# Minibinder substitutions against a cupin barrel

The target was Cupin 2, conserved barrel, from Burkholderiales.

Target sequence: MAIAHLSSGESIDVRPLGAGIQGAQTLALFKSADLEVMRLVLPKGKGMASHSVQGDITLQCMEGEIEVSVDGRSSMLEAGHLMYLSGRVPHSLTARVDASALLTIALRK

Starting minibinder: GVEKLFKIKKSNLDMLFIAFMFEFEKSKYGKALKRIKKKLVNGEKLSKKEMKLYKKALRILYKINPDFMEQVIEENED

Co-folded model of the target and the binder:
């Protein structure tokens, strides 16, 4: 049985997975006409090479540390911090320790 | 199954290719998959070789994270 998306009005616990991060995988939490939210699970050293998405995004680090590079500039996204990137801006990310994050994607029509 | 993603909707490309980058970016296929994404975004046709790789990547990812892939399949049907 596939893990169901949230329905409008439902909530989900997105607090740090802690030790449970070892058995967790990246999943979508929901996708509506205008928004998609995924929980990313990034083991230490994992990430995404430089890429872009069409819509604006936010990346909120829930646990661990994620190094994010934009236009040759790196910054550390720590637990409890959020980064905004406008659509089509190339970026890369690498988990410096085991991390989980919420990725929100604005969907363009 | 994954055959429903052989004609993926543009609105689902970012979601799918985020997962592709997690699994394949360090492999020899990473550059080819980035090129495939660009073509799909632009509505361009894939070569026979590119389509074969895309289908292989879909099948591998489904074995690795079936729950996520079922979510992508369901979104592609809507």
């Amino acid at each position: 049985m596939a893990i169901a998306h949230l329905s409008s009005g439902e909530s989900i616990d997105v607090r740090p997975l802690g030790a449970g991060i070892q058995g967790a995988q990246t999943l979508a939490l929901f996708k509506s006409a205008d928004l998609e939210v995924m929980r990313l699970v990034l083991p230490k050293g994992k990430g995404m090479a430089s890429h872009s998405v069409q819509g604006d995004i936010t990346l909120q680090c829930m646990e661990g540390e994620i190094e994010v590079s934009v236009d040759g500039r790196s910054s550390m996204l720590e637990a409890g911090h959020l980064m905004y990137l406008s659509g089509r801006v190339p970026h890369s990310l690498t988990a410096r320790v085991d991390a989980s994050a919420l990725l929100t994607i604005a969907l363009r029509k | 199954g994954v055959e429903k993603l052989f004609k993926i909707k543009k609105s689902n490309l970012d979601m799918l290719f985020i997962a592709f980058m997690f699994e394949f970016e360090k492999s020899k296929y990473g550059k080819a998959l980035k090129r495939i994404k660009k073509k799909l975004v632009n509505g361009e046709k894939l070569s026979k070789k590119e389509m074969k790789l895309y289908k292989k990547a879909l099948r591998i990812l489904y074995k690795i994270n079936p729950d996520f892939m079922e979510q992508v399949i369901e979104e592609n049907e809507d």

Every structure and binding outcome described here came from computational prediction, not from measurement.

## 1. M15N, I18W and F68I

The first mutant combined M15N and I18W in helix 2 with F68I in helix 5, and was predicted to bind far more weakly than the starting design. All three original side chains had touched target M38, with binder I18 also reaching target M48 and L103. The mutant could not be placed reliably. Changing polarity, bulk and shape around one greasy patch probably spoiled the fit, though no single substitution could be blamed.

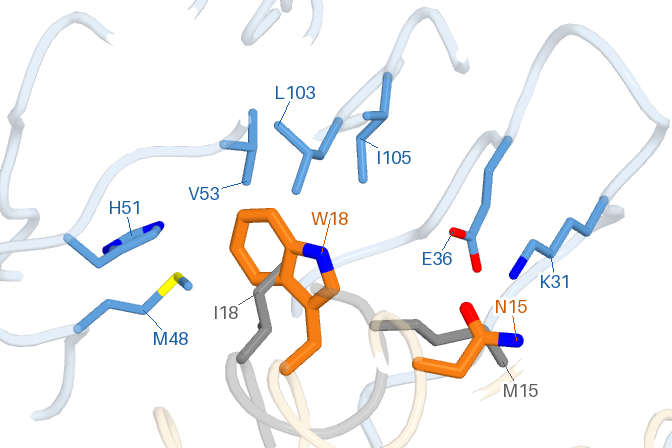
I18W and M15N near target E36, M48, V53 and L103, with old side chains in gray, new ones in orange and target residues in blue. Here and below, any dashes link polar atoms that lie close in one sampled model; the description keeps to bonds found in a majority of the models.

## 2. K26R, E74D and E75V

Together, K26R, E74D and E75V were computed to be unfavorable. Binder K26, in a loop, and E74, in helix 5, had only grazed the target, whereas E75 had hydrogen-bonded to target H5 and rested against K31. Valine's side chain cannot form that bond, making it a plausible suspect, but the mutant's pose was too uncertain to tell.

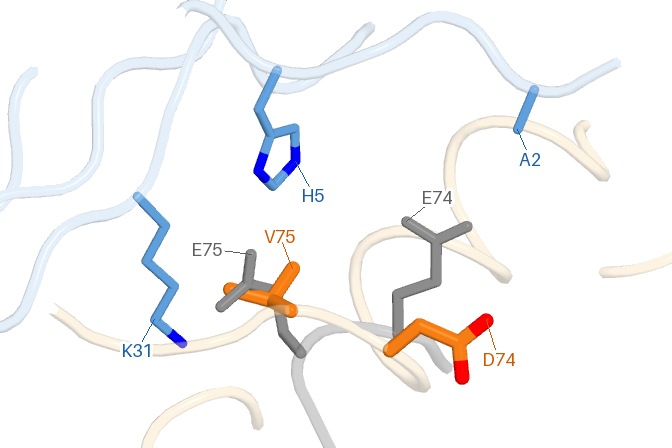
E75V and E74D laid onto the earlier design's pose, beside target A2, H5 and K31.

## 3. N12S, N65Y and D67E

The set N12S, N65Y and D67E was predicted to diminish binding. In the starting design, binder N12 hydrogen-bonded to target K31, loop residue N65 to the backbone of target T26, and D67 leaned on target I3. No dependable arrangement emerged for the mutant. Hydrogen bonds need precise distances, so the altered side-chain lengths may have been the problem.

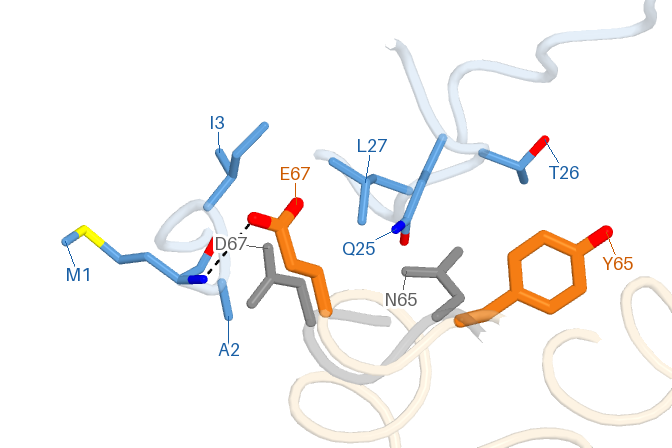
D67E and N65Y with target I3, Q25, T26 and L27.

## 4. I64V, E70K and E74D

With I64V, E70K and E74D, the binder was predicted to bind about as tightly as before. Position 64 in helix 4 still bonded to target Q25 through its backbone, which valine supplies as well as isoleucine. Binder K70 stayed against target A2 despite the charge reversal, and D74 still just brushed it. Elsewhere, binder E25 lost touch with target M48. The substitutions were not kept.

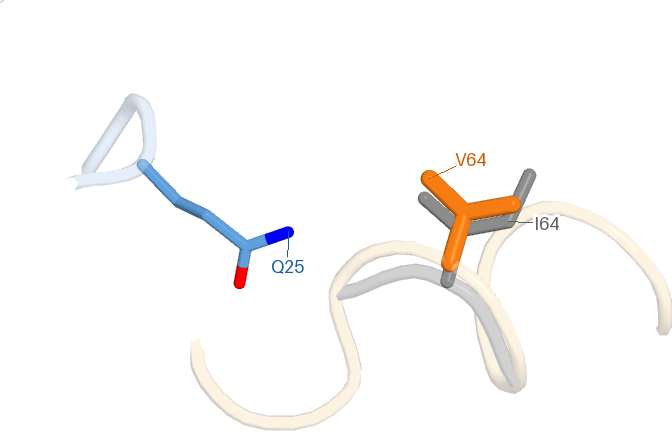
I64V next to target Q25.

## 5. D14E

D14E, in helix 2, was computed to be neutral. The longer acid remained against target V53 but gave up aspartate's hydrogen bond to the backbone of target Q54. That bond apparently contributed little, and the starting design remained the running best.

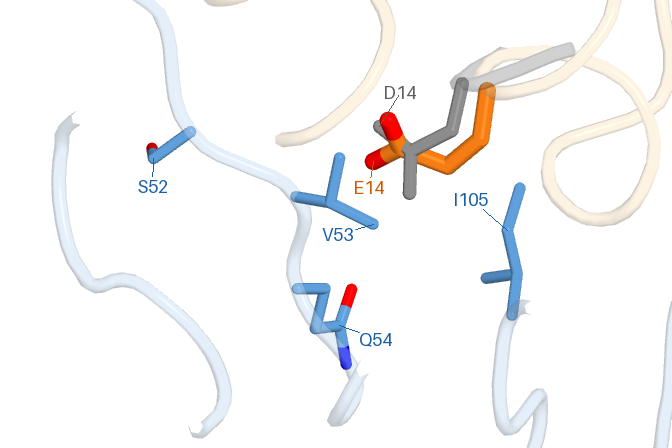
D14E with target S52, V53, Q54 and I105.

## 6. Q71I

The helix 5 mutant Q71I was predicted to bind more weakly. Glutamine had hydrogen-bonded to the backbone of target I3 and A28 while lying against H5. The mutant had no trustworthy pose, but a branched hydrocarbon cannot replace those bonds, which likely accounted for the loss.

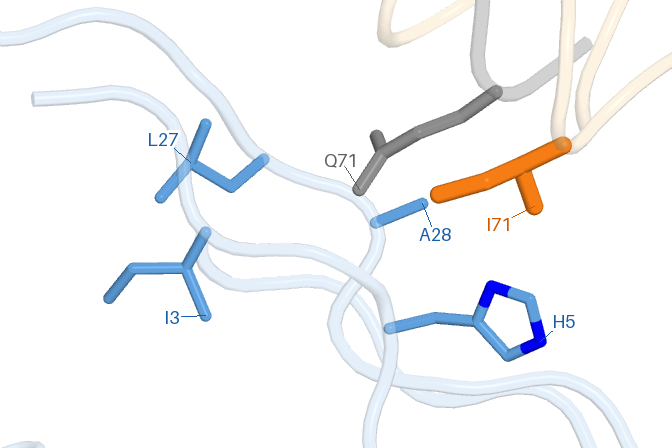
Q71I among target I3, H5, L27 and A28.

## 7. Q71R

At the same position, Q71R was predicted to diminish binding, and it too left the binder's placement uncertain. Arginine can donate hydrogen bonds, but it is longer than glutamine, charged, and lacks a side-chain acceptor. Taken with isoleucine, this suggested that the target backbone at I3 and A28 suited a neutral amide able to both donate and accept.

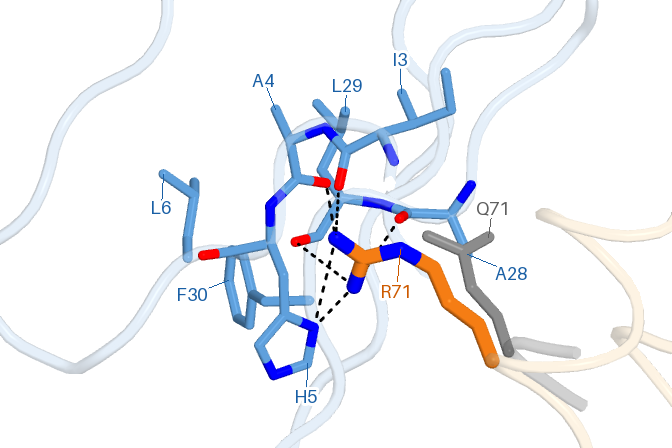
Q71R with target I3, H5, A28 and their neighbors.

## 8. E75Q

E75Q was computed to be unfavorable. The binder's glutamate had sat against target H5 and K31, hydrogen-bonding to the histidine, and the mutant gave no reliable contacts to compare. Since glutamine keeps roughly the same shape without the charge, an acid seemed to matter beside this histidine and lysine.

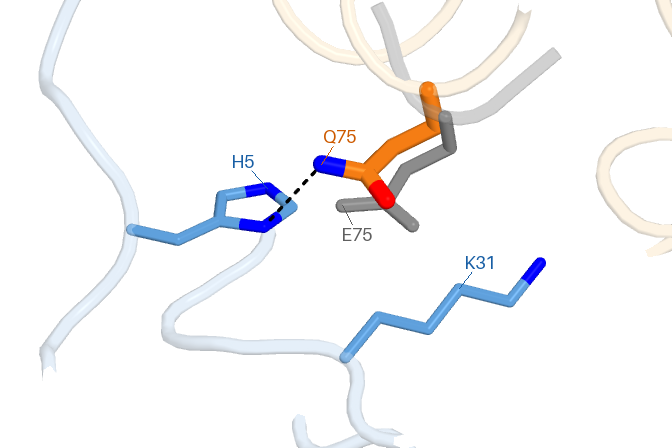
E75Q beside target H5 and K31.

## 9. F22E

Introducing F22E into helix 2 was predicted to diminish binding sharply. Phenylalanine had nestled among target L40, L42, G47 and M48, a largely nonpolar surface. Burying a carboxylate there would strip it of water with little in return, a likely explanation even though the mutant's own position could not be settled.

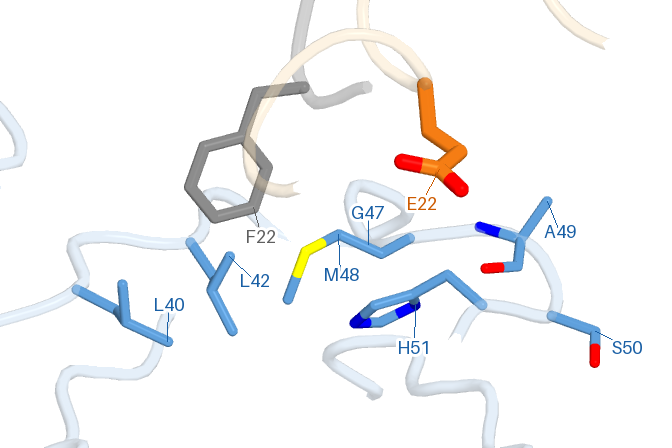
F22E laid onto the earlier design's pose, near target L40, L42, G47 and M48.

## 10. E25W, E74K and E75D

A mutant carrying E25W, E74K and E75D was predicted to bind more tightly, and became the running best. In the loop after helix 2, tryptophan traded glutamate's hydrogen bond to the backbone of target A49 for broad contact along target K46 to A49. Binder D75 kept the charge and the bond to target H5 but no longer met K31, while binder K74 made no lasting contact.

Nearby, binder I18 reached target V53, and binder M21 settled against target A49 with a backbone-to-backbone hydrogen bond. Helix 2 may have been better seated, but the gain could not be assigned to one substitution.

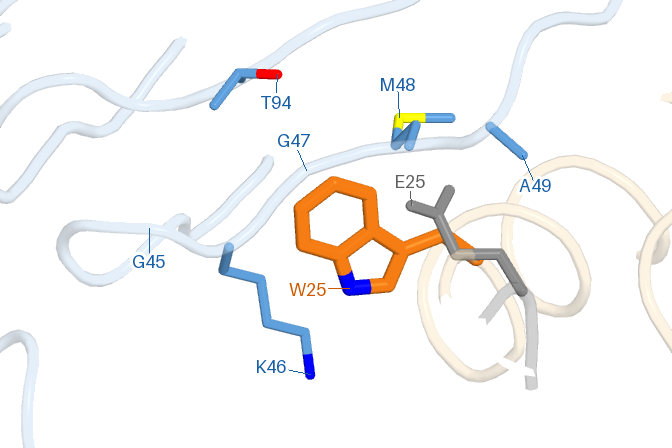
E25W along target G45 to A49, with T94.

## 11. K34E

On the new running best, K34E in helix 3 was predicted to leave binding essentially unchanged. Lysine's hydrogen bond to the backbone of target S50 gave way to contact between glutamate and target H51. Either the exchange was even or neither interaction counted for much. K34 was retained.

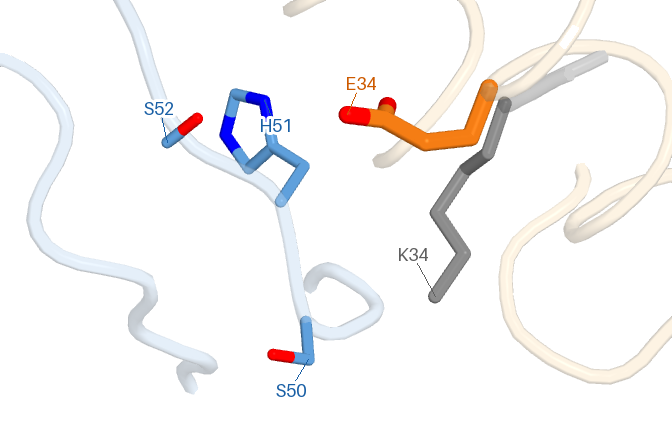
K34E near target S50, H51 and S52.

## 12. M21Y

The helix 2 substitution M21Y was computed to be neither favorable nor unfavorable. Tyrosine stayed against target H51 and picked up M48, but lost both the contact and the backbone bond with target A49. These changes may have offset each other, and methionine stayed.

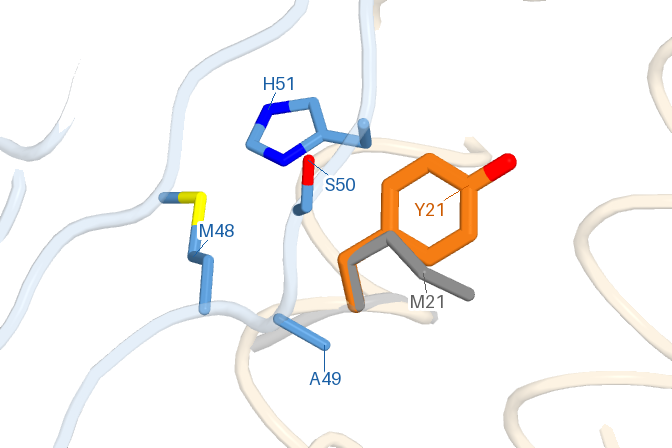
M21Y with target M48, A49, S50 and H51.

## 13. F22M

F22M was predicted to boost binding and was carried forward. Methionine preserved phenylalanine's contacts with target L42 and M48, let go of V41 and K46, and reached T26. Binder I18 also regained contact with target L103. Unlike the glutamate tried here earlier, methionine remained nonpolar, and its flexible chain may have fitted the surface better than a rigid ring.

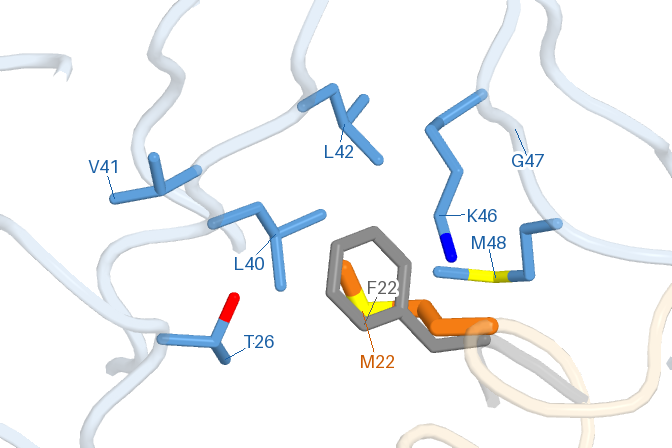
F22M among target T26, L40, L42 and M48.

## 14. W25E

The reversion W25E was predicted to bind about as tightly as the running best. Glutamate lost tryptophan's reach to target G45 and K46, but still lay along G47 to A49 and hydrogen-bonded to the backbone of G47. Tryptophan therefore looked dispensable, at least with binder M22 present, a reason not to credit it alone for mutant 10. The running best kept W25.

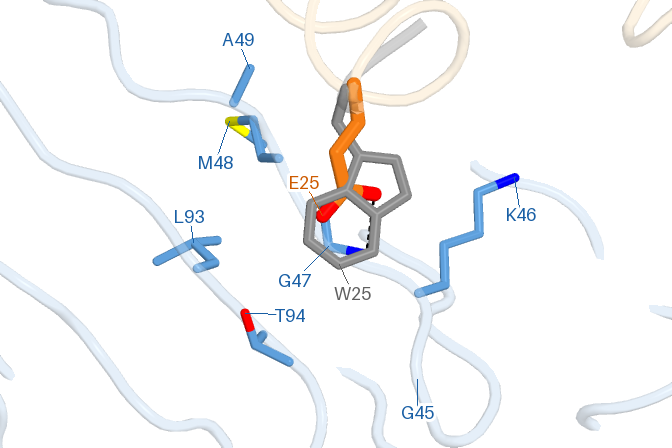
W25E beside target G45 to A49, L93 and T94.

## 15. M15N, M21Y and D75V

Combining M15N, M21Y and D75V was computed to be unfavorable. Binder N15 hydrogen-bonded to target E36 but lacked methionine's contact with M38, and binder V75 exchanged the bond to target H5 for contact with K31. Binder Y21 touched target M48 and H51 and kept the backbone bond to A49.

Elsewhere, binder I18 parted from target V53 and L103, as did binder M22 from target L42. Because M21Y alone had been neutral in an earlier background, the other substitutions were the likelier causes.

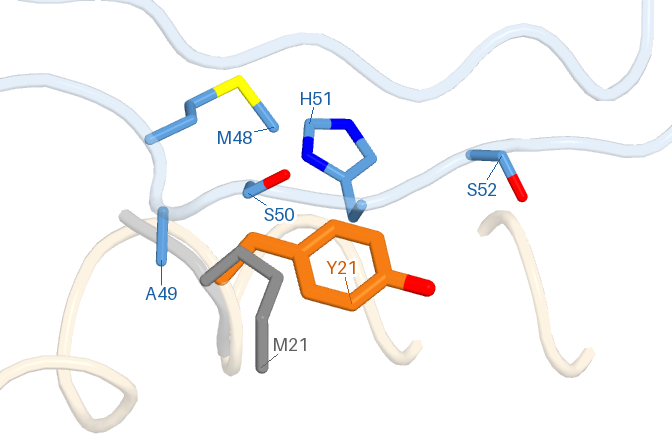
M21Y against the target stretch from M48 to S52.

## 16. G30V

G30V, in helix 3, was computed to be favorable and joined the running best. Glycine had made no consistent contact, whereas valine reached target A49. The added side chain probably covered a little nonpolar surface next to binder M21 and W25, which met the same alanine.

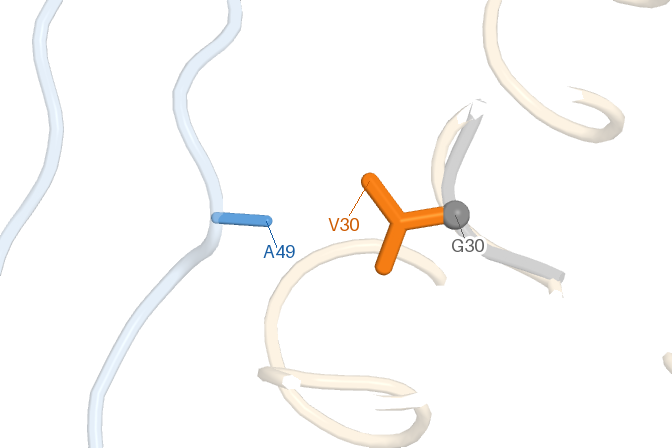
G30V next to target A49.

## 17. I18H

The I18H mutant was predicted to bind more weakly. From helix 2, histidine kept isoleucine's contacts with target M38 and L103, lost V53, and added M48, H51 and I105. Touching more of the target did not help, perhaps because burying a polar ring among mostly greasy side chains cost more than it returned.

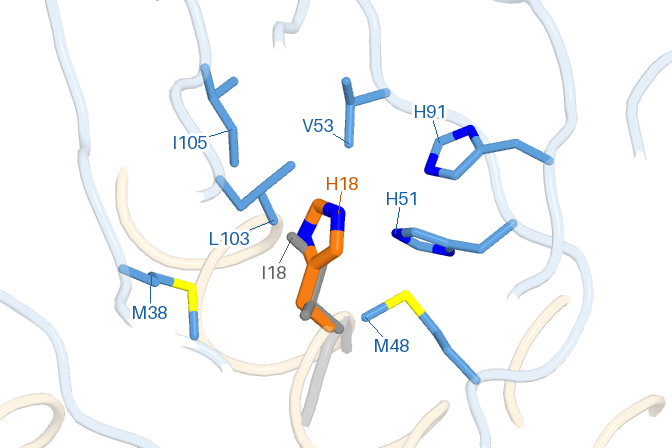
I18H surrounded by target M38, M48, H51, V53, L103 and I105.

## 18. N65H

N65H, in the loop before helix 5, was predicted to diminish binding. Asparagine had rested on target Q25 and bonded to the backbone of T26, while histidine merely skimmed Q25. Binder I64 also lost its backbone bond to that glutamine. Farther along, binder Q71 gained contact with target L27, but binder D75 came close to the like-charged target E36. The larger ring may have unseated the loop and shifted the following helix.

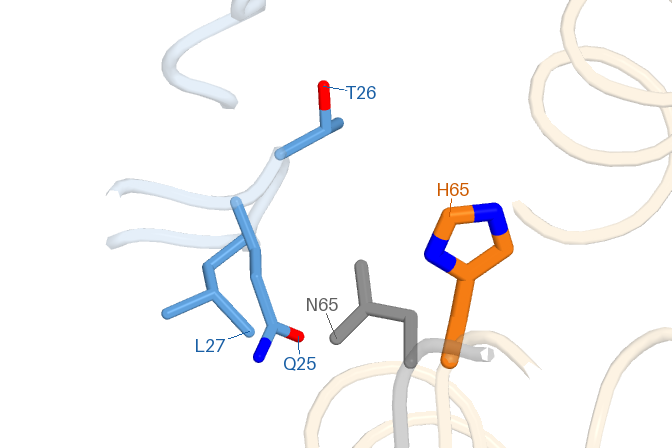
N65H with target Q25, T26 and L27.

## The final design and what the target wants

The best design overall was mutant 16, carrying F22M, E25W, G30V, E74K and E75D. It was predicted to bind far more tightly than the start, with a confidently modelled interface.

Final sequence: GVEKLFKIKKSNLDMLFIAFMMEFWKSKYVKALKRIKKKLVNGEKLSKKEMKLYKKALRILYKINPDFMEQVIKDNED

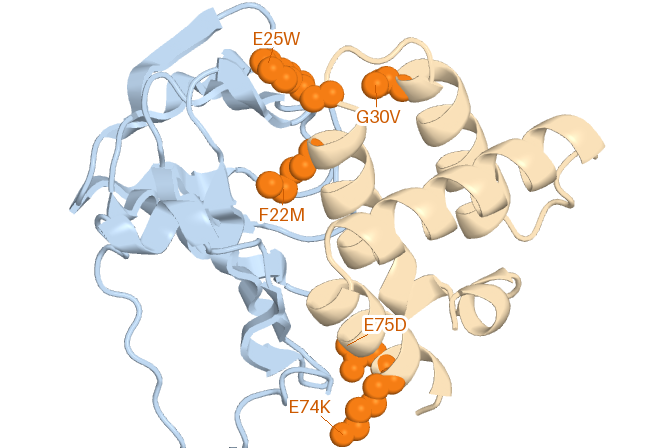
The whole final complex, with the target in pale blue, the binder in pale orange and side chains that differ from the start as orange spheres.

The predictions favored a nonpolar center, with binder M15, I18 and F68 gathered around target M38, and binder M22 against target L40, L42 and M48. Isoleucine outperformed histidine at 18, and methionine outperformed phenylalanine at 22. The case for M15 and F68 was less direct, since they changed only in combinations. At the edge, valine at binder position 30 was preferred to glycine.

Around that center, the models favored well-matched polar groups: binder N65 for the backbone of target T26, binder Q71 for the backbone of target I3 and A28, and an acid at binder position 75 for target H5. Binder positions 14, 21, 25, 34, 64, 70 and 74 tolerated the alternatives tried.

The changes to avoid, by these predictions, were putting charge or polarity into the greasy center, replacing the amides at 65 and 71, and removing the negative charge at 75.